SPOR domain-containing protein (Aurantimonadaceae): minibinder mutants

A tyrosine on a strand is the landmark of this site: the binder's middle helix lies against it, with greasy target residues to one side and a run of basic ones to the other. The target is a SPOR domain-containing protein from Aurantimonadaceae, and the binder is an 86-residue minibinder with three helices.

Target sequence: MTRMLALAAAFAAIVTTGATPAQASGCGWYALGGAFQSRNAAYNQAGDLDASVYDLDDSDSPNAGKGFYVVALGPVRRSQANEYRREFRRNGVRSAYVKRMCFYGPRL

Starting binder sequence: QSSSSSSSAESKEKFEEVLKKYQPSIMEMREEAIKKGNKKVARFASLLMGFLFFIKMATDDDSDDNFDFDALMEEFEAVHEKMLSQ

Predicted complex (target, then binder):
Amino acid sequence: MTRMLALAAAFAAIVTTGATPAQASGCGWYALGGAFQSRNAAYNQAGDLDASVYDLDDSDSPNAGKGFYVVALGPVRRSQANEYRREFRRNGVRSAYVKRMCFYGPRL
Amino acid sequence: QSSSSSSSAESKEKFEEVLKKYQPSIMEMREEAIKKGNKKVARFASLLMGFLFFIKMATDDDSDDNFDFDALMEEFEAVHEKMLSQ
């Protein structure tokens, strides 16, 4: 999934010097594969899509604070998010879309 | 002008009508199902609430042009039909 293993080699050299304030962590383009009231439902979908679960309440969304979880891959560049969106669609989530977001909380 | 009353306002208006039409009924069915212990209906209702929310997120702040409102609605209506068949 996001090749979390591969990011260790590339990110360690770049991110540490330009370390942004914690408030900016997790901003960028995401491919979204669903929204759920139940964390278990979100985990099931994320497993099916090989994606991650995020707490929307810890985000810059105007819809934060309503107790929803989202299934997503990111943050990445817009072109990469669109590749993930196509993959979600191929796996049966025809409603998948790409959106710029900031998540302030950890990946769940 | 920044009202976006031309094309994008049409999609938001269509979704607002969908929301008003479906959301109260889904919330009522979820509440009733929880009270009666009908786990299947409660789960379907929760999935539908999440799906309505997913569509709302797609329309709220001018998401990327690649979202497909018709596809979103088609999938929503399929899940809604499944809940009604319970």

The tyrosine is the target's Y97. In the starting model, F54 of binder helix 2 packs on it and on L32, G33, G34, A35 and S95. Nearby on the same helix, L47 packs on the target's F36, and M57 on L56, V70 and M101. The loop after helix 2 is polar, with binder D64 forming a salt bridge to the target's R78. Everything here, structures and binding changes alike, is what a model computes, not what anyone has measured, and whether any of these designs really binds is unknown. "The reference" is the best design so far, at first the starting design.

1. Against the reference, the M57W + N66E mutant ties on predicted affinity. In helix 2, M57 packs on the target's L56, V70 and M101. W57 keeps those contacts and adds L32 and K99, perhaps because tryptophan is also large and mostly nonpolar. In the loop, N66 hydrogen-bonds to the target's N82, and its backbone to R85; E66 has a salt bridge with R85 instead. The reference stays as it is.

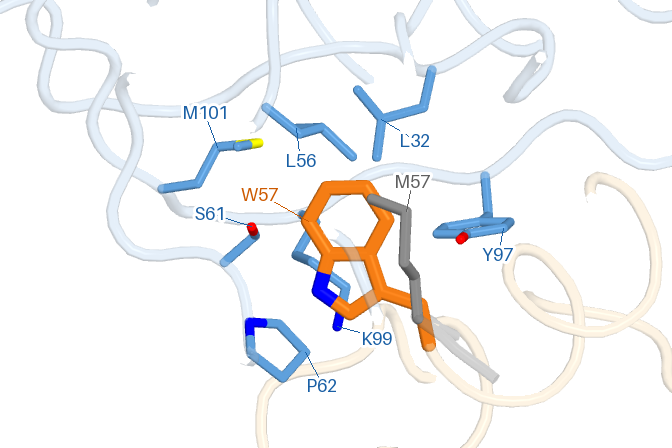
M57W, with the old side chain in gray, the new one in orange and the target's L32, L56, S61, P62, Y97, K99 and M101 in blue. In every panel, a dashed line is a polar contact in that particular model; the description keeps to bonds found in a majority of the models.

2. F53M likely favors complex formation, by a plain margin in the prediction. F53 sits in helix 2 and packs on the target's L56, N63, K66 and F68. M53 gives up K66, keeps the others and picks up A35. An aliphatic side chain may simply suit this mostly nonpolar patch better than a bulky aromatic ring. Elsewhere, binder D60 gains a salt bridge with the target's K99. F53M is carried forward into the reference.

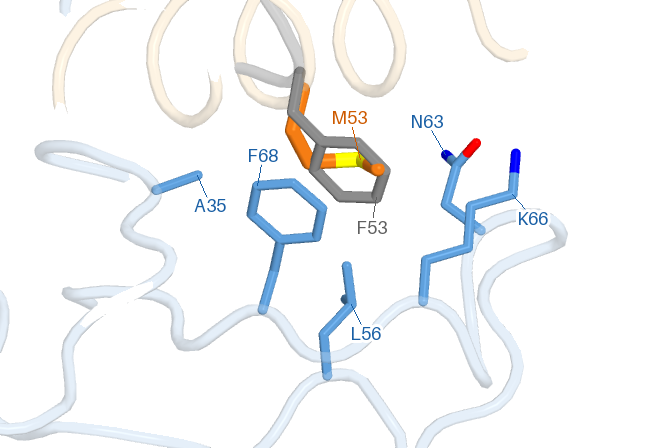
F53M beside the target's A35, L56, N63, K66 and F68.

3. Let's talk about D60E + S63T. The pair helps predicted binding to the target, again plainly. Both residues are in the loop after helix 2. E60 keeps all that D60 has: packing on the target's P62, a hydrogen bond to N63 and a salt bridge with K99. S63 only grazes V98 and K99, whereas T63 packs on Y97 and hydrogen-bonds to K99; threonine's extra methyl group probably helps with the packing. The backbone of binder D62 also pairs with that of the target's R100. The two mutations aren't separated, so they share the credit, and both join the reference.

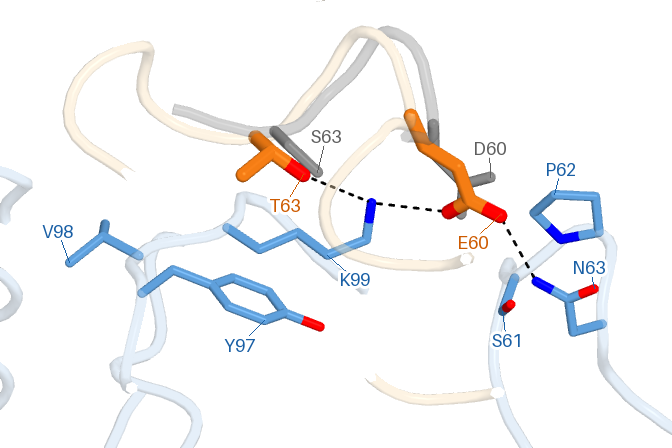
D60E and S63T near the target's S61, P62, N63, Y97, V98 and K99.

4. M49E leaves predicted binding to the target about unchanged. M49, in helix 2, packs on the target's Q37, and E49 does the same. Q37 is polar but uncharged, so it can plausibly sit beside either a greasy or an acidic side chain. The reference keeps M49.

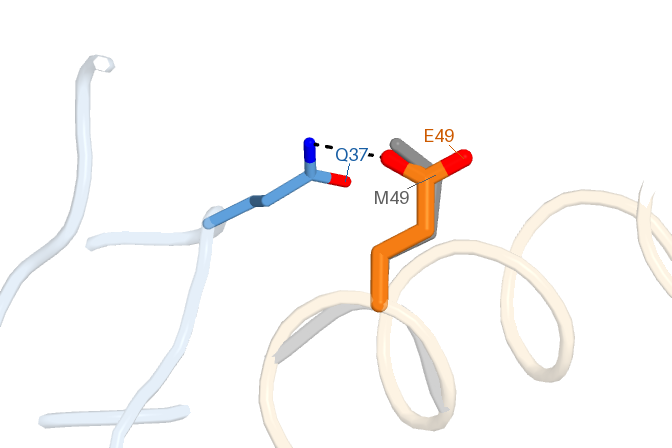
M49E next to the target's Q37.

5. Against the reference, the M57Q + L72I mutant loses on predicted affinity. M57 packs on the target's L56, V70, K99 and M101. Q57 holds on to L56 alone among these, and adds hydrogen bonds to S61 and N63. The backbone hydrogen bond from position 57 to K99 survives. In helix 3, I72 still packs on the target's S95, as L72 does. The likely cost is the polar side chain in a largely nonpolar spot, though L72I isn't tested separately. Neither mutation is kept.

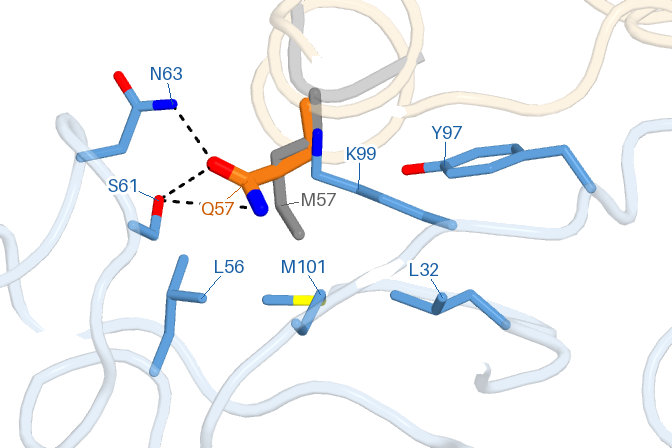
M57Q with the target's L32, L56, S61, N63, Y97, K99 and M101.

6. M49A + G50L likely disfavors complex formation, and the predicted drop is large. In the reference, M49 packs on the target's Q37, while its helix 2 neighbor G50 lies lightly against A35, F36, Q37 and F68. The model no longer places the mutant reliably, so there are no new contacts to compare. Leucine brings bulk to a spot where glycine has no side chain, which may be the trouble, but M49A can't be ruled out as a contributor. The reference is unchanged.

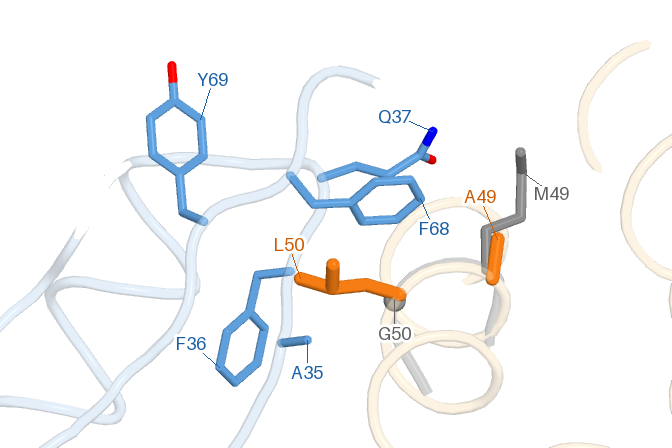
G50L and M49A laid onto the earlier design's pose, with the target's A35, F36, Q37, F68 and Y69.

7. Let's talk about S11L + E75Q. The pair helps predicted binding to the target by a plain margin. S11 is in helix 1 and has no steady target contact, before or after. E75, in helix 3, hydrogen-bonds to the target's S95 and to the backbone of R94 and S95; Q75 only brushes G92 and S95. The gains lie in the binder's loop: the D61 backbone hydrogen-bonds to K99, the N66 side chain to the backbone of V98, and F67 packs on S95. The contacts at the mutated positions don't explain the improvement, and the credit can't be divided. Both mutations enter the reference.

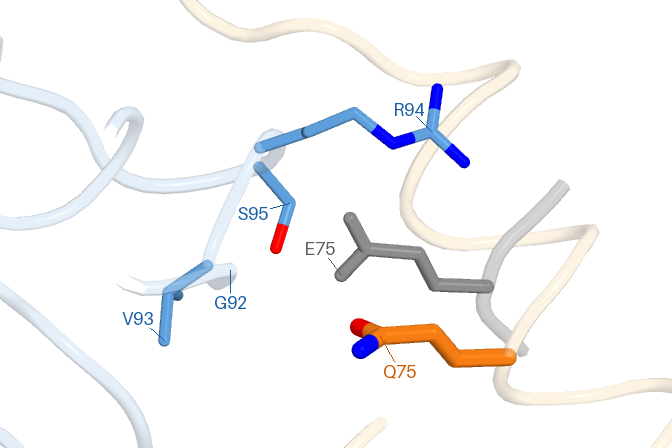
E75Q with the target's G92, V93, R94 and S95.

8. M53L leaves predicted binding to the target about unchanged. M53 packs on the target's A35, L56, N63 and F68, and L53 keeps only N63 and F68. Binder K56 also ends up close to the target's K66, a pairing of like charges. Leucine is still aliphatic and similar in size, which may be why so little is lost. M53 stays.

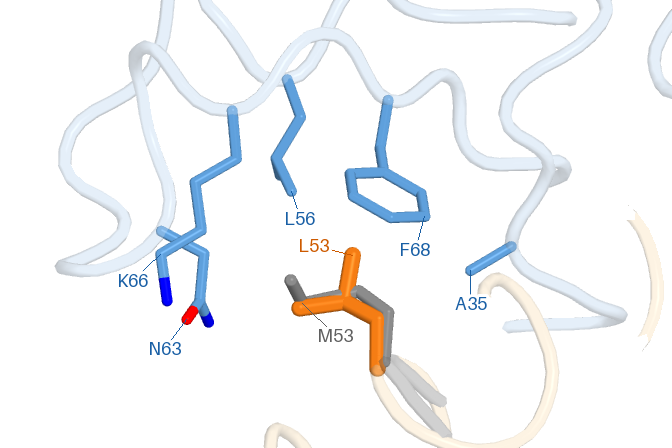
M53L among the target's A35, L56, N63, K66 and F68.

9. Against the reference, the M49Q + Q75E mutant ties on predicted affinity. M49 packs on the target's Q37 and F68. Q49 drops F68 but adds a hydrogen bond to Q37, a reasonable match of two amides, while binder R30 loses its own hydrogen bond to Q37. E75 touches the target's G92 and S95 as lightly as Q75 does, and binder E60 now packs on K99. Neither mutation is carried forward.

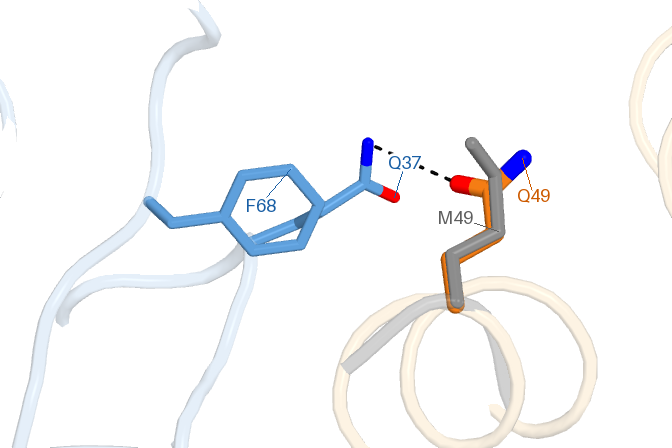
M49Q with the target's Q37 and F68.

10. A58Q + E60L likely disfavors complex formation, with a large predicted loss. A58, in helix 2, packs on the target's Y97, and its backbone hydrogen-bonds there too. E60, in the loop, packs on P62, hydrogen-bonds to N63 and has a salt bridge with K99, a charge pairing that leucine can't make. The mutant has no dependable modelled pose, so its contacts can't be read and the blame can't be split. The reference keeps A58 and E60.

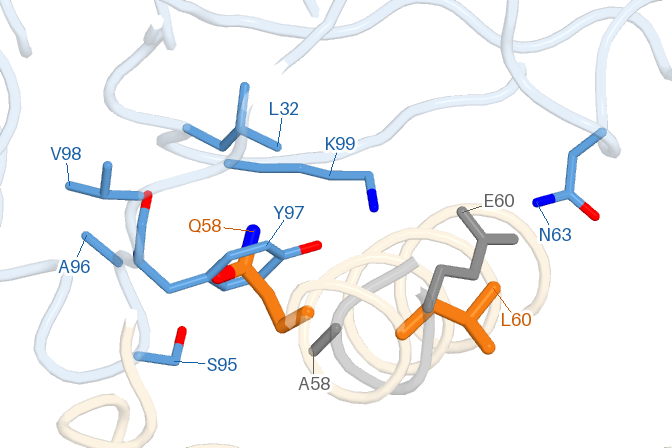
E60L and A58Q laid onto the earlier design's pose, with the target's L32, N63, S95, A96, Y97, V98 and K99.

11. Let's talk about E13A + M53L. The pair doesn't noticeably change predicted binding to the target. Position 13, in helix 1, has no steady target contact with either residue. L53 again keeps the target's N63 and F68 and lets go of A35 and L56. Binder M57 adds packing on K99, while K56 comes near the like-charged K66. The reference stands.

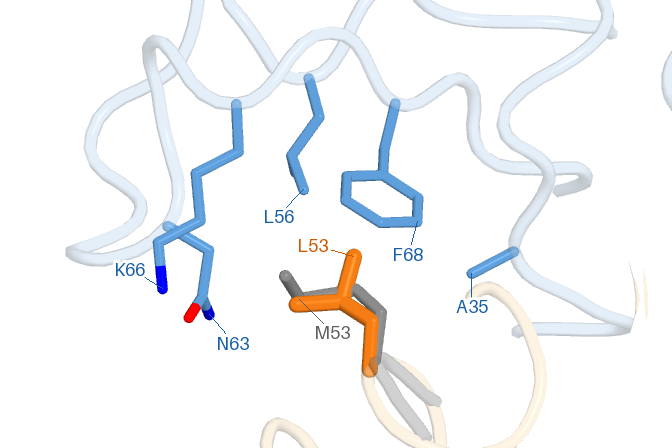
M53L, here combined with E13A, near the target's A35, L56, N63, K66 and F68.

12. R30K + Q75E leaves predicted binding to the target about unchanged. In helix 1, K30 keeps R30's hydrogen bond to the target's Q37, as another basic side chain plausibly can. E75 lies lightly against G92, V93, R94 and S95, without the hydrogen bonds of the starting glutamate. Binder K56 again sits close to the target's K66. Neither mutation is kept.

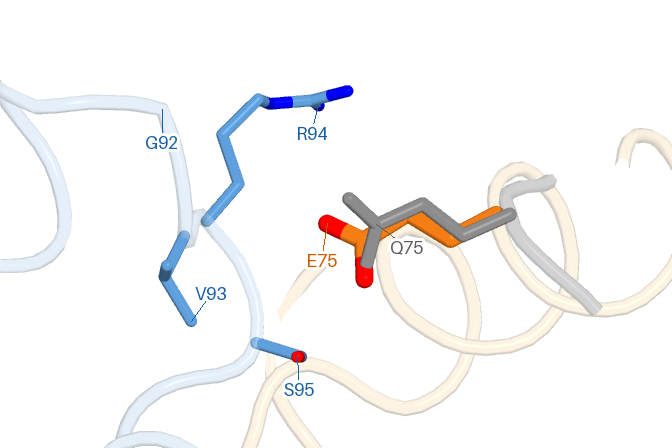
Q75E with the target's G92, V93, R94 and S95.

13. Against the reference, the D61P mutant ties on predicted affinity. D61 is in the loop, and its hydrogen bond to the target's K99 comes from the backbone. P61 keeps that bond, so losing the acidic side chain seems to cost little. Next door, binder E60 adds a hydrogen bond to S61 and packing on K99, with no clear benefit. D61 stays.

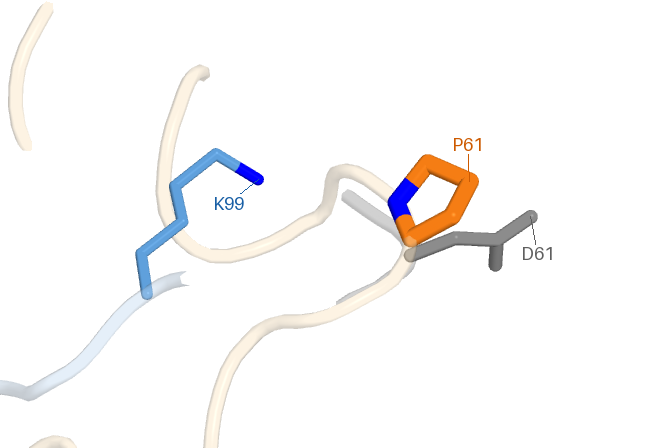
D61P beside the target's K99.

14. A42V + D61P likely leaves complex formation unaffected, according to the prediction. A42 is in helix 2 and has no steady target contact, and neither does V42. P61 keeps the backbone hydrogen bond to the target's K99, and E60 makes the same extra contacts with S61 and K99. Binder R30 loses its hydrogen bond to Q37, without a visible penalty. The reference doesn't change.

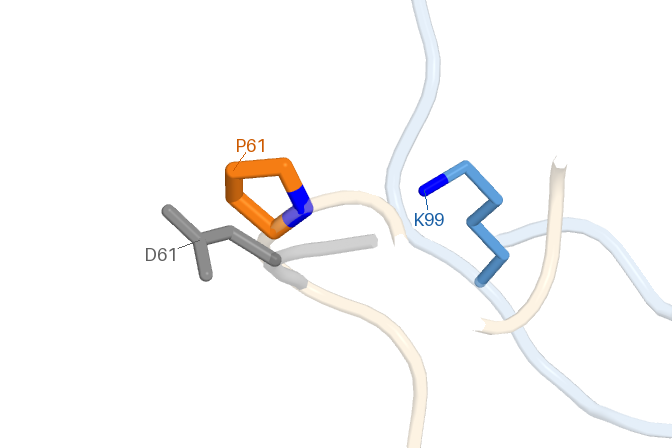
D61P, here combined with A42V, beside the target's K99.

15. Let's talk about S6M + M53L. The pair doesn't noticeably change predicted binding to the target. Position 6 is in the loop before helix 1 and has no steady target contact as serine or methionine. L53 keeps the target's N63 and F68 but not A35 or L56, M57 packs on K99, and K56 nears K66. Neither mutation is carried forward.

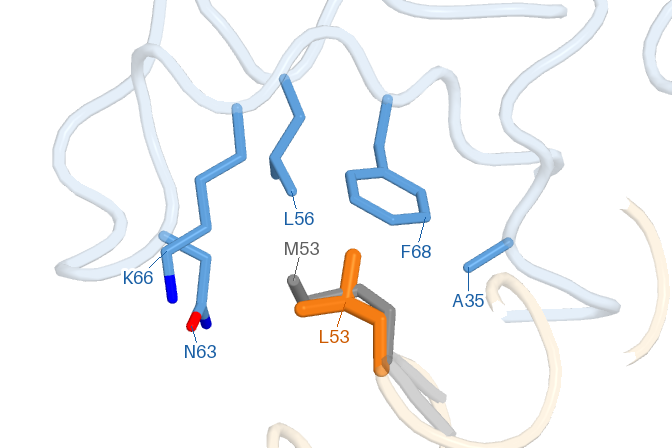
M53L, here combined with S6M, near the target's A35, L56, N63, K66 and F68.

16. K56R + A58L weakens predicted binding to the target, and by a lot. Both positions are in helix 2: K56 packs on the target's N63, and A58 packs on Y97, with a backbone hydrogen bond to it. The model gives no trustworthy pose for the mutant, so no new contacts can be read. Arginine keeps the positive charge, so the added bulk of leucine against Y97 is the likelier problem, but the two mutations aren't separated. The reference keeps K56 and A58.

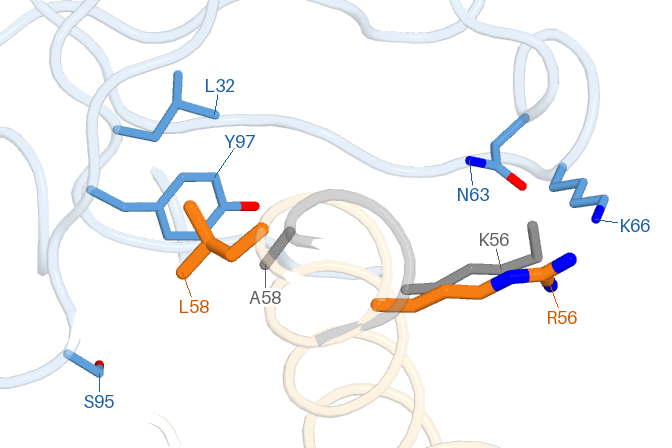
A58L and K56R laid onto the earlier design's pose, with the target's L32, N63, K66, S95 and Y97.

The best design overall is therefore the S11L + E75Q mutant, which also carries F53M, D60E and S63T. It is predicted to bind far better than the starting design.

Best binder sequence: QSSSSSSSAELKEKFEEVLKKYQPSIMEMREEAIKKGNKKVARFASLLMGFLMFIKMATEDDTDDNFDFDALMEQFEAVHEKMLSQ

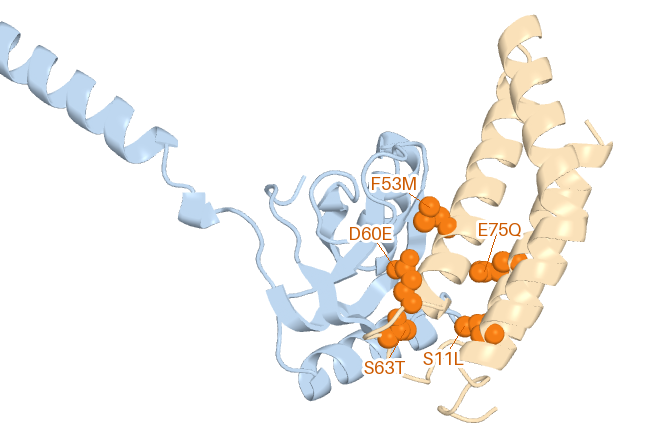
The whole complex, target in pale blue and binder in pale orange, with the side chains that differ from the start as orange spheres.

What this target wants from a binder

The predictions favor a greasy helix 2 against the target's strands. F54 and L47, never mutated here, cover Y97 and F36 in the model. Position 53 favors an aliphatic side chain: methionine improves on phenylalanine, and leucine does about as well as methionine. Position 57 favors a large nonpolar one, since tryptophan ties and glutamine loses, each alongside a second mutation.

Small residues seem to matter where the helix runs close. Both bulkier replacements of A58 come with large predicted losses, as does G50L, though always with a partner mutation. Keeping alanine at 58 and glycine at 50 is the safer choice.

The loop after helix 2 wants polar and acidic groups for the target's basic side. E60 pairs with K99, D64 with R78 and D68 with R89, while T63 reaches both Y97 and K99. A leucine at 60 is best avoided, although its one trial also changes A58.

Other positions are forgiving. Beside Q37, position 49 accepts methionine, glutamate or glutamine. Position 61 accepts proline, and position 75 seems to take glutamate or glutamine. Changes at 6, 13 and 42, away from the target, make no visible difference in the mutants that include them.